User: What surface of bovine papillomavirus type 1 protein E6 does this 93-residue minibinder cover?

Target: MDLKPFARTNPFSGLDCLWCREPLTEVDAFRCMVKDFHVVIREGCRYGACTICLENCLATERRLWQGVPVTGEEAELLHGKTLDRLCIRCCYCGGKLTKNEKHRHVLFNEPFCKTRANIIRGRCYDCCRHGSRSKYP

Starting binder: HLSPEERRREAIMKRAAKLALKKAKELFGGKSIEYVEVRLSKKGEVAIVTFAIDDDYLTFLYDPDGNFQVVVNNEAYFTEDPEKRKPVYVPKN

Reply: It covers a hydrophobic patch around target L18, W19, F37 and L54, bordered by H38 and basic residues including R42, R89 and K96. All structures and binding effects here, however plausible, are computed rather than measured.

User: Is binding preserved, improved or reduced following the binder edit F78->L?

Reply: Greatly improved, in the prediction, making this the working design. Leucine keeps this loop position's contacts with target F37, L54 and R89, including a backbone hydrogen bond to R89, but leaves L58 and G94. The smaller hydrophobic side chain may fit more comfortably.

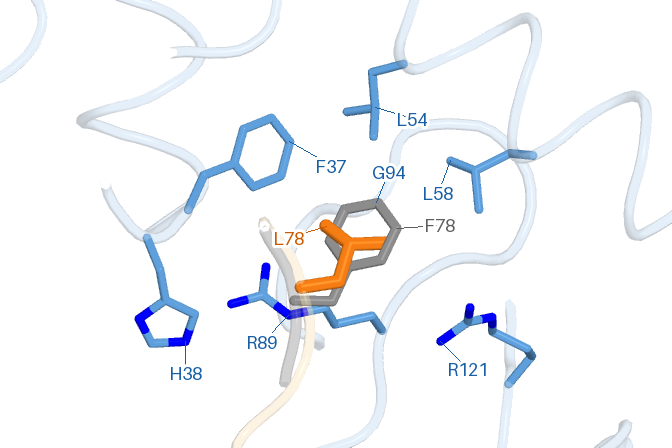
F78->L, with the old side chain gray, the new one orange, and target residues including F37, L54 and R89 blue. Dashes in these pictures mark polar contacts in a single prediction; the text goes by what most predictions agree on, which may be fewer bonds.

User: Does D54->E help or hurt?

Reply: Neither, as modelled, so D54 stays. Both loop residues hydrogen-bond to target R116 through their backbone, which probably makes the extra length irrelevant.

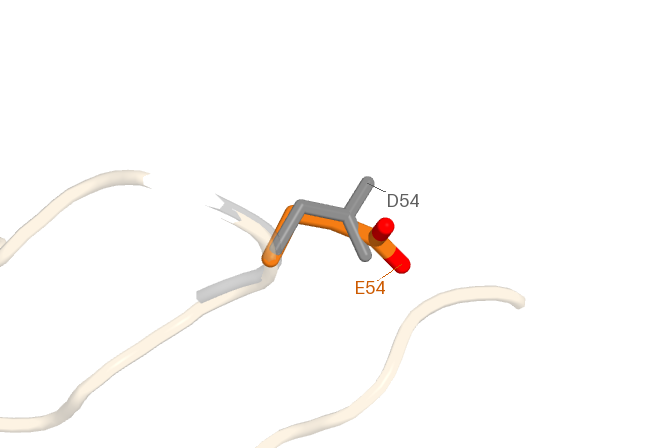
D54->E, with no target residue close enough to draw.

User: True or false: the Q69->E mutant binds less tightly than the working design.

Reply: Probably true, by the prediction, so Q69 stays. This strand glutamine grazes target R21, whereas glutamate makes no lasting contact. A salt bridge from binder K43 to target E22 also disappears, which may contribute.

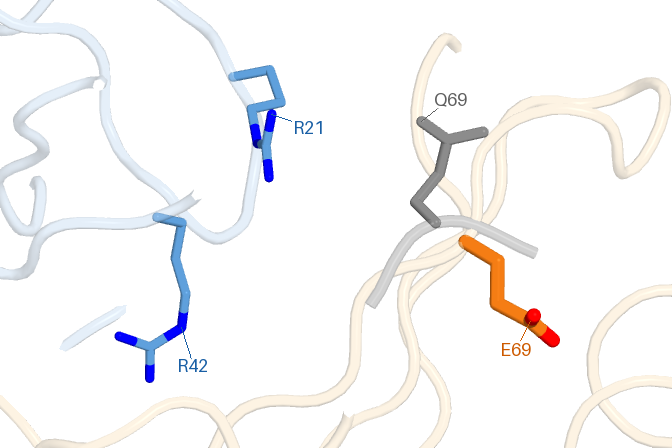
Q69->E beside target R21 and R42.

User: If R39->L/I48->L/T59->V were the only difference, would binding remain the same?

Reply: No, predicted binding falls sharply, and these strand edits are dropped. Binder position 39 loses its contacts with target C53 and N56. Position 48 still rests on target W19, but 59 now only brushes it. Either loss could matter; the combination cannot separate them.

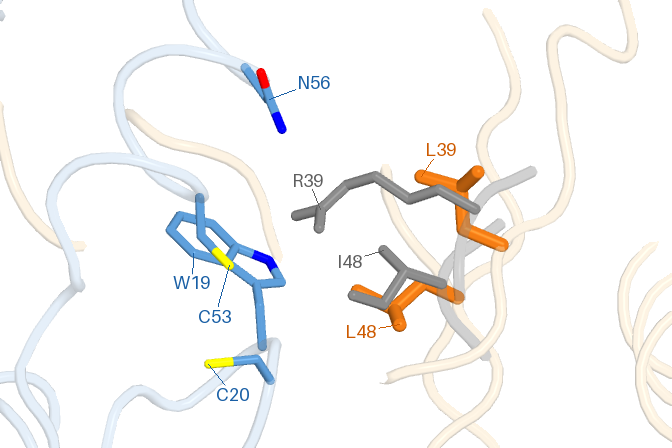
I48->L and R39->L with target W19, C20, C53 and N56.

User: Does binding get worse or better with E37->N/Y57->L/V72->E?

Reply: Better, the prediction says, and this becomes the working design. Among these strand positions, 37 gives up a hydrogen bond to target T60 and a salt bridge to R63, while 57 trades target L64 and R116 for T60, keeping E61. Binder E72 retains target L18 and pairs with R42. That charge pairing may help, though no edit is isolated.

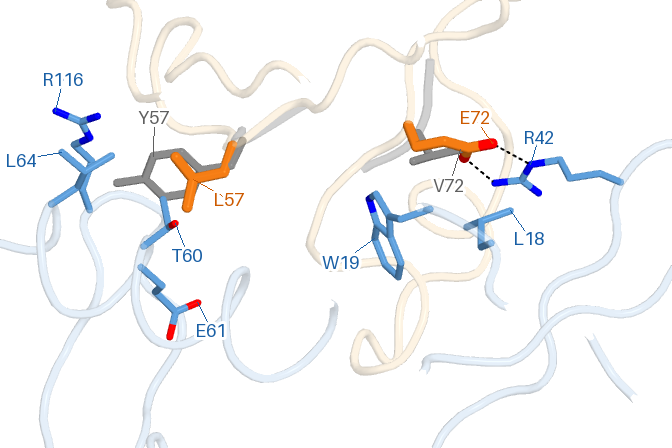
Y57->L and V72->E with target L18, R42, T60 and E61.

User: Is binding preserved, improved or reduced following T59->F/Y77->T/L78->V?

Reply: Reduced, as computed, so the working design stands. The binder shifts, and its F59 reaches target C57 as well as W19. Loop position 77 loses most of its packing, while 78 leaves target F37 and R89 for W19 and V40, taking over the backbone bond to H38. Displacing this loop may be the cost.

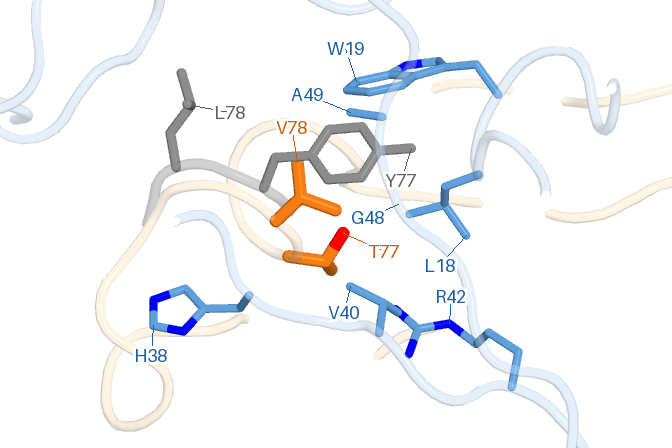
L78->V and Y77->T near target W19, H38 and V40, with the old binder laid onto the new pose.

User: Does K43->S/D54->G/V70->A/T79->S help or hurt?

Reply: It probably hurts predicted binding and is set aside. In a binder loop, S43 replaces packing against target E22 with an extra hydrogen bond. Positions 54 and 70 remain marginal, and 79 keeps its backbone bond to target H38. These contacts offer no clear explanation.

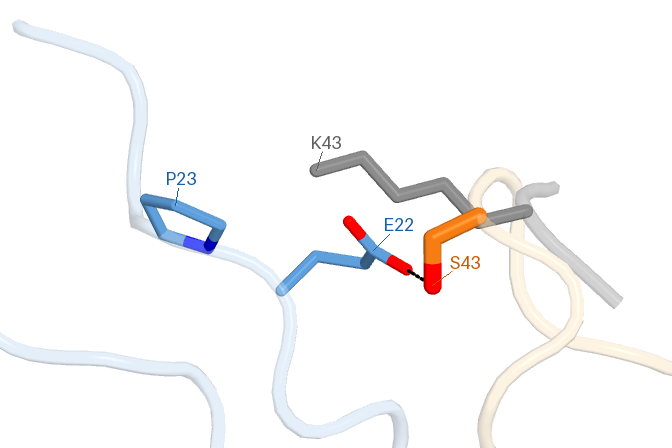
K43->S beside target E22 and P23.

User: True or false: the N74->I mutant binds less tightly than the working design.

Reply: False; predicted binding is roughly equal, so N74 stays. Isoleucine extends this loop position's reach from target C57 to W19, L54 and L58. Losses elsewhere, including binder R39 against target C53 and N56, may offset the added hydrophobic contact.

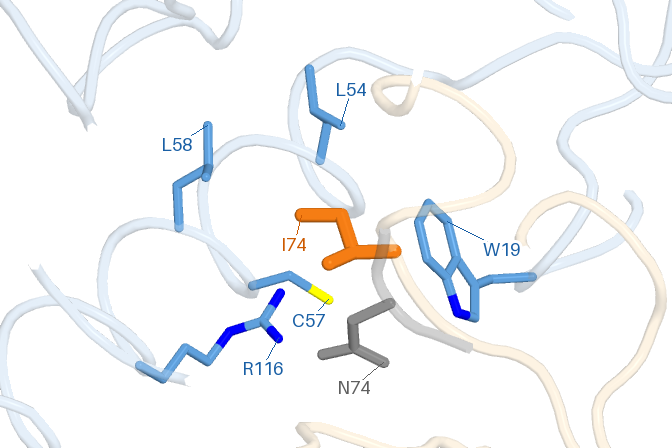
N74->I among target W19, L54, C57 and L58.

User: With only D55->E/Y77->T/L78->Y changed, would binding remain the same?

Reply: Yes, it is expected to stay about level, and these loop edits are not kept. Binder E55 adds target A117, while T77 loses target F37 and V40 but keeps its backbone bond to H38. Binder Y78 adds packing against target L54 and L58 and a hydrogen bond to E61. Gains and losses may cancel.

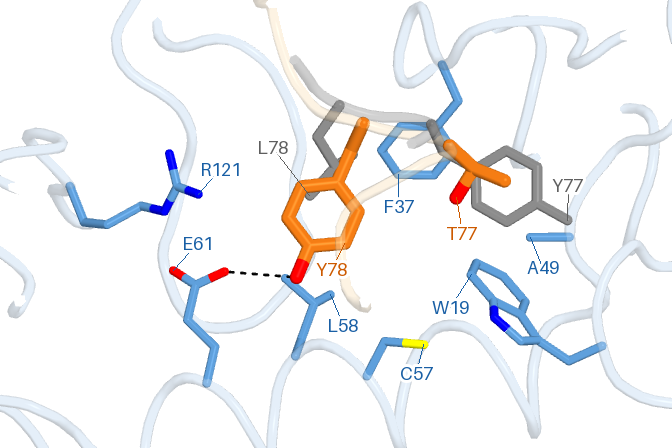
Y77->T and L78->Y with target W19, F37, L58 and E61.

User: Can you tell me whether binding gets worse or better with V46->F/D54->W/A76->H?

Reply: Worse, according to the prediction, so none of these loop edits stays. Binder F46 keeps target R21 but loses C20, and binder W54 only skims target W65. Histidine at 76 presses against target L18, W19 and V40, which alanine hardly reaches. A polar ring may suit that hydrophobic patch poorly, but the blame could be shared.

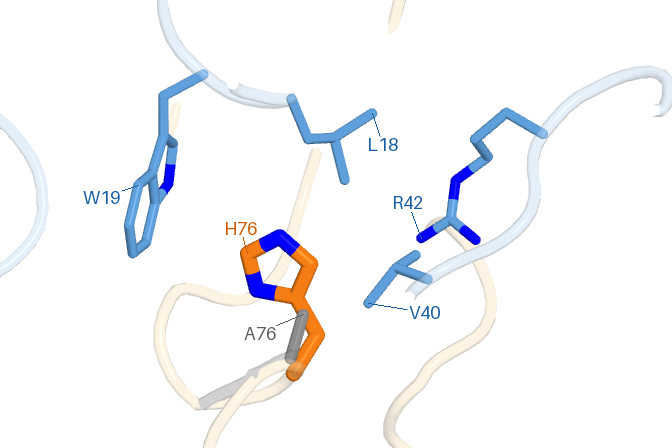
A76->H beside target L18, W19, V40 and R42.

User: Is binding preserved, improved or reduced following K43->D/T59->W/E80->S?

Reply: Greatly reduced, as modelled, and the mutant is dropped. Serine at loop position 80 gives up salt bridges to target R89 and K96 and a hydrogen bond to H38. Binder D43 puts negative charge beside target E22, while W59 adds contact with target C57. Both charge changes look unfavorable, though neither is tested alone.

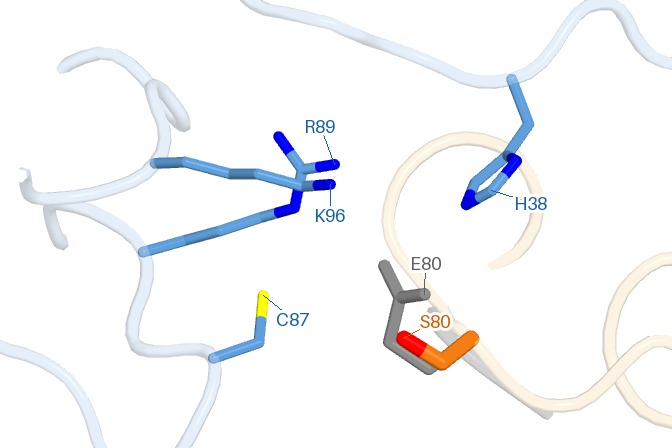
E80->S with target H38, C87, R89 and K96.

User: Does L19->K/R39->K/V46->N/L61->I help or hurt?

Reply: It hurts predicted binding slightly, so the working design stands. Binder helix position 19 has no stable target contact either way, and strand position 61 keeps target W19. Position 39 largely lets go of target C53 and N56, while 46 swaps packing on target C20 and R21 for a hydrogen bond to the C20 backbone. Thinner packing may explain the dip.

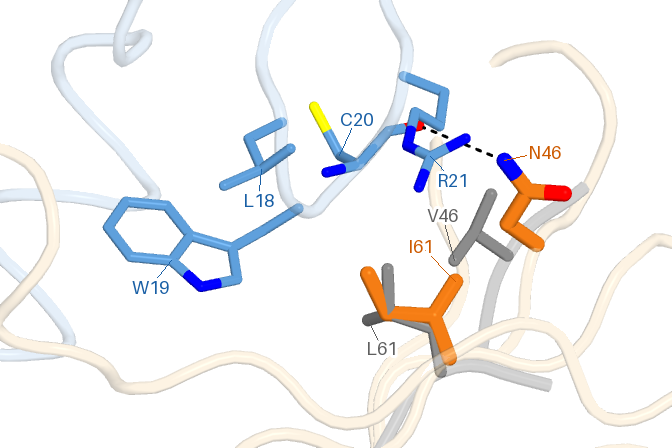
V46->N and L61->I near target W19, C20 and R21.

User: True or false: K43->S/D54->G/V70->A/Y77->A binds less tightly than the working design.

Reply: False; it is predicted to bind slightly more tightly and becomes the working design. Binder S43 again adds a hydrogen bond to target E22, with 54 and 70 still peripheral. Alanine at 77 sheds tyrosine's packing on target W19, F37, V40 and A49 but preserves the backbone bond to H38. The earlier mutant sharing the first three edits probably loses predicted affinity, suggesting that A77, retaining T79, or both make the difference.

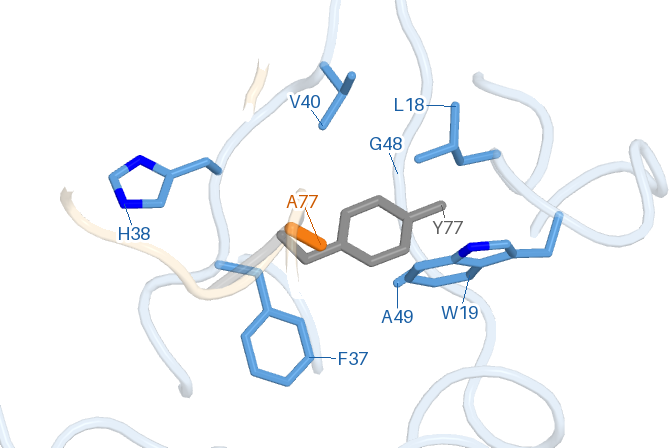
Y77->A with target W19, F37, H38 and V40.

User: If P87->E were the only difference, would binding remain the same?

Reply: Yes, computed binding is about the same, so P87 stays. Either loop residue lies against target R42, and glutamate forms no salt bridge with it.

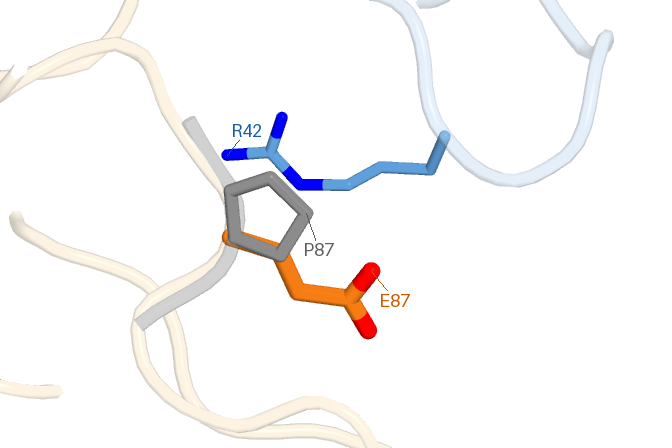
P87->E beside target R42.

User: Which design comes out best overall?

Reply: The one carrying E37->N/K43->S/D54->G/Y57->L/V70->A/V72->E/Y77->A/F78->L. It is predicted to bind far better than the start, with a confidently modelled interface.

Final binder: HLSPEERRREAIMKRAAKLALKKAKELFGGKSIEYVNVRLSKSGEVAIVTFAIGDDLLTFLYDPDGNFQAVENNEAALTEDPEKRKPVYVPKN

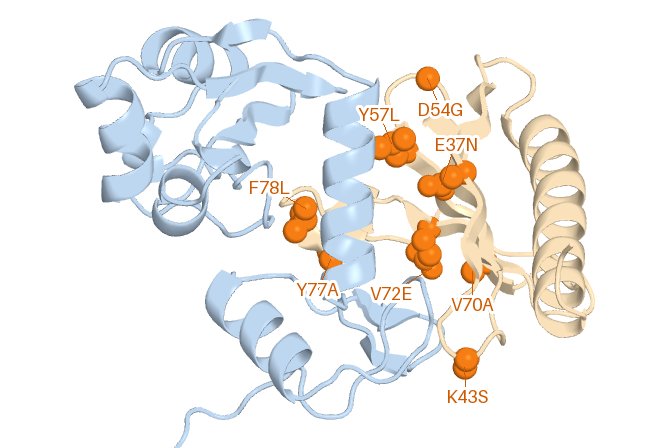
The final complex, target pale blue and binder pale orange, with side chains that differ from the start as orange spheres.

User: What does this target want from a binder?

Reply: The predictions favor leucine at binder position 78, against target F37 and L54, flanked by backbone bonds from 77 and 79 to target H38; alanine suffices at 77. They also favor glutamate at 80 facing target R89 and K96, glutamate at 72 facing target R42, leucine at 57 against target T60 and E61, and threonine at 59 on target W19, though this evidence comes from combined edits.

With the same caution, they argue against placing an acid beside target E22, displacing the binder loop around 78, or expecting extra hydrophobic contact alone to tighten binding.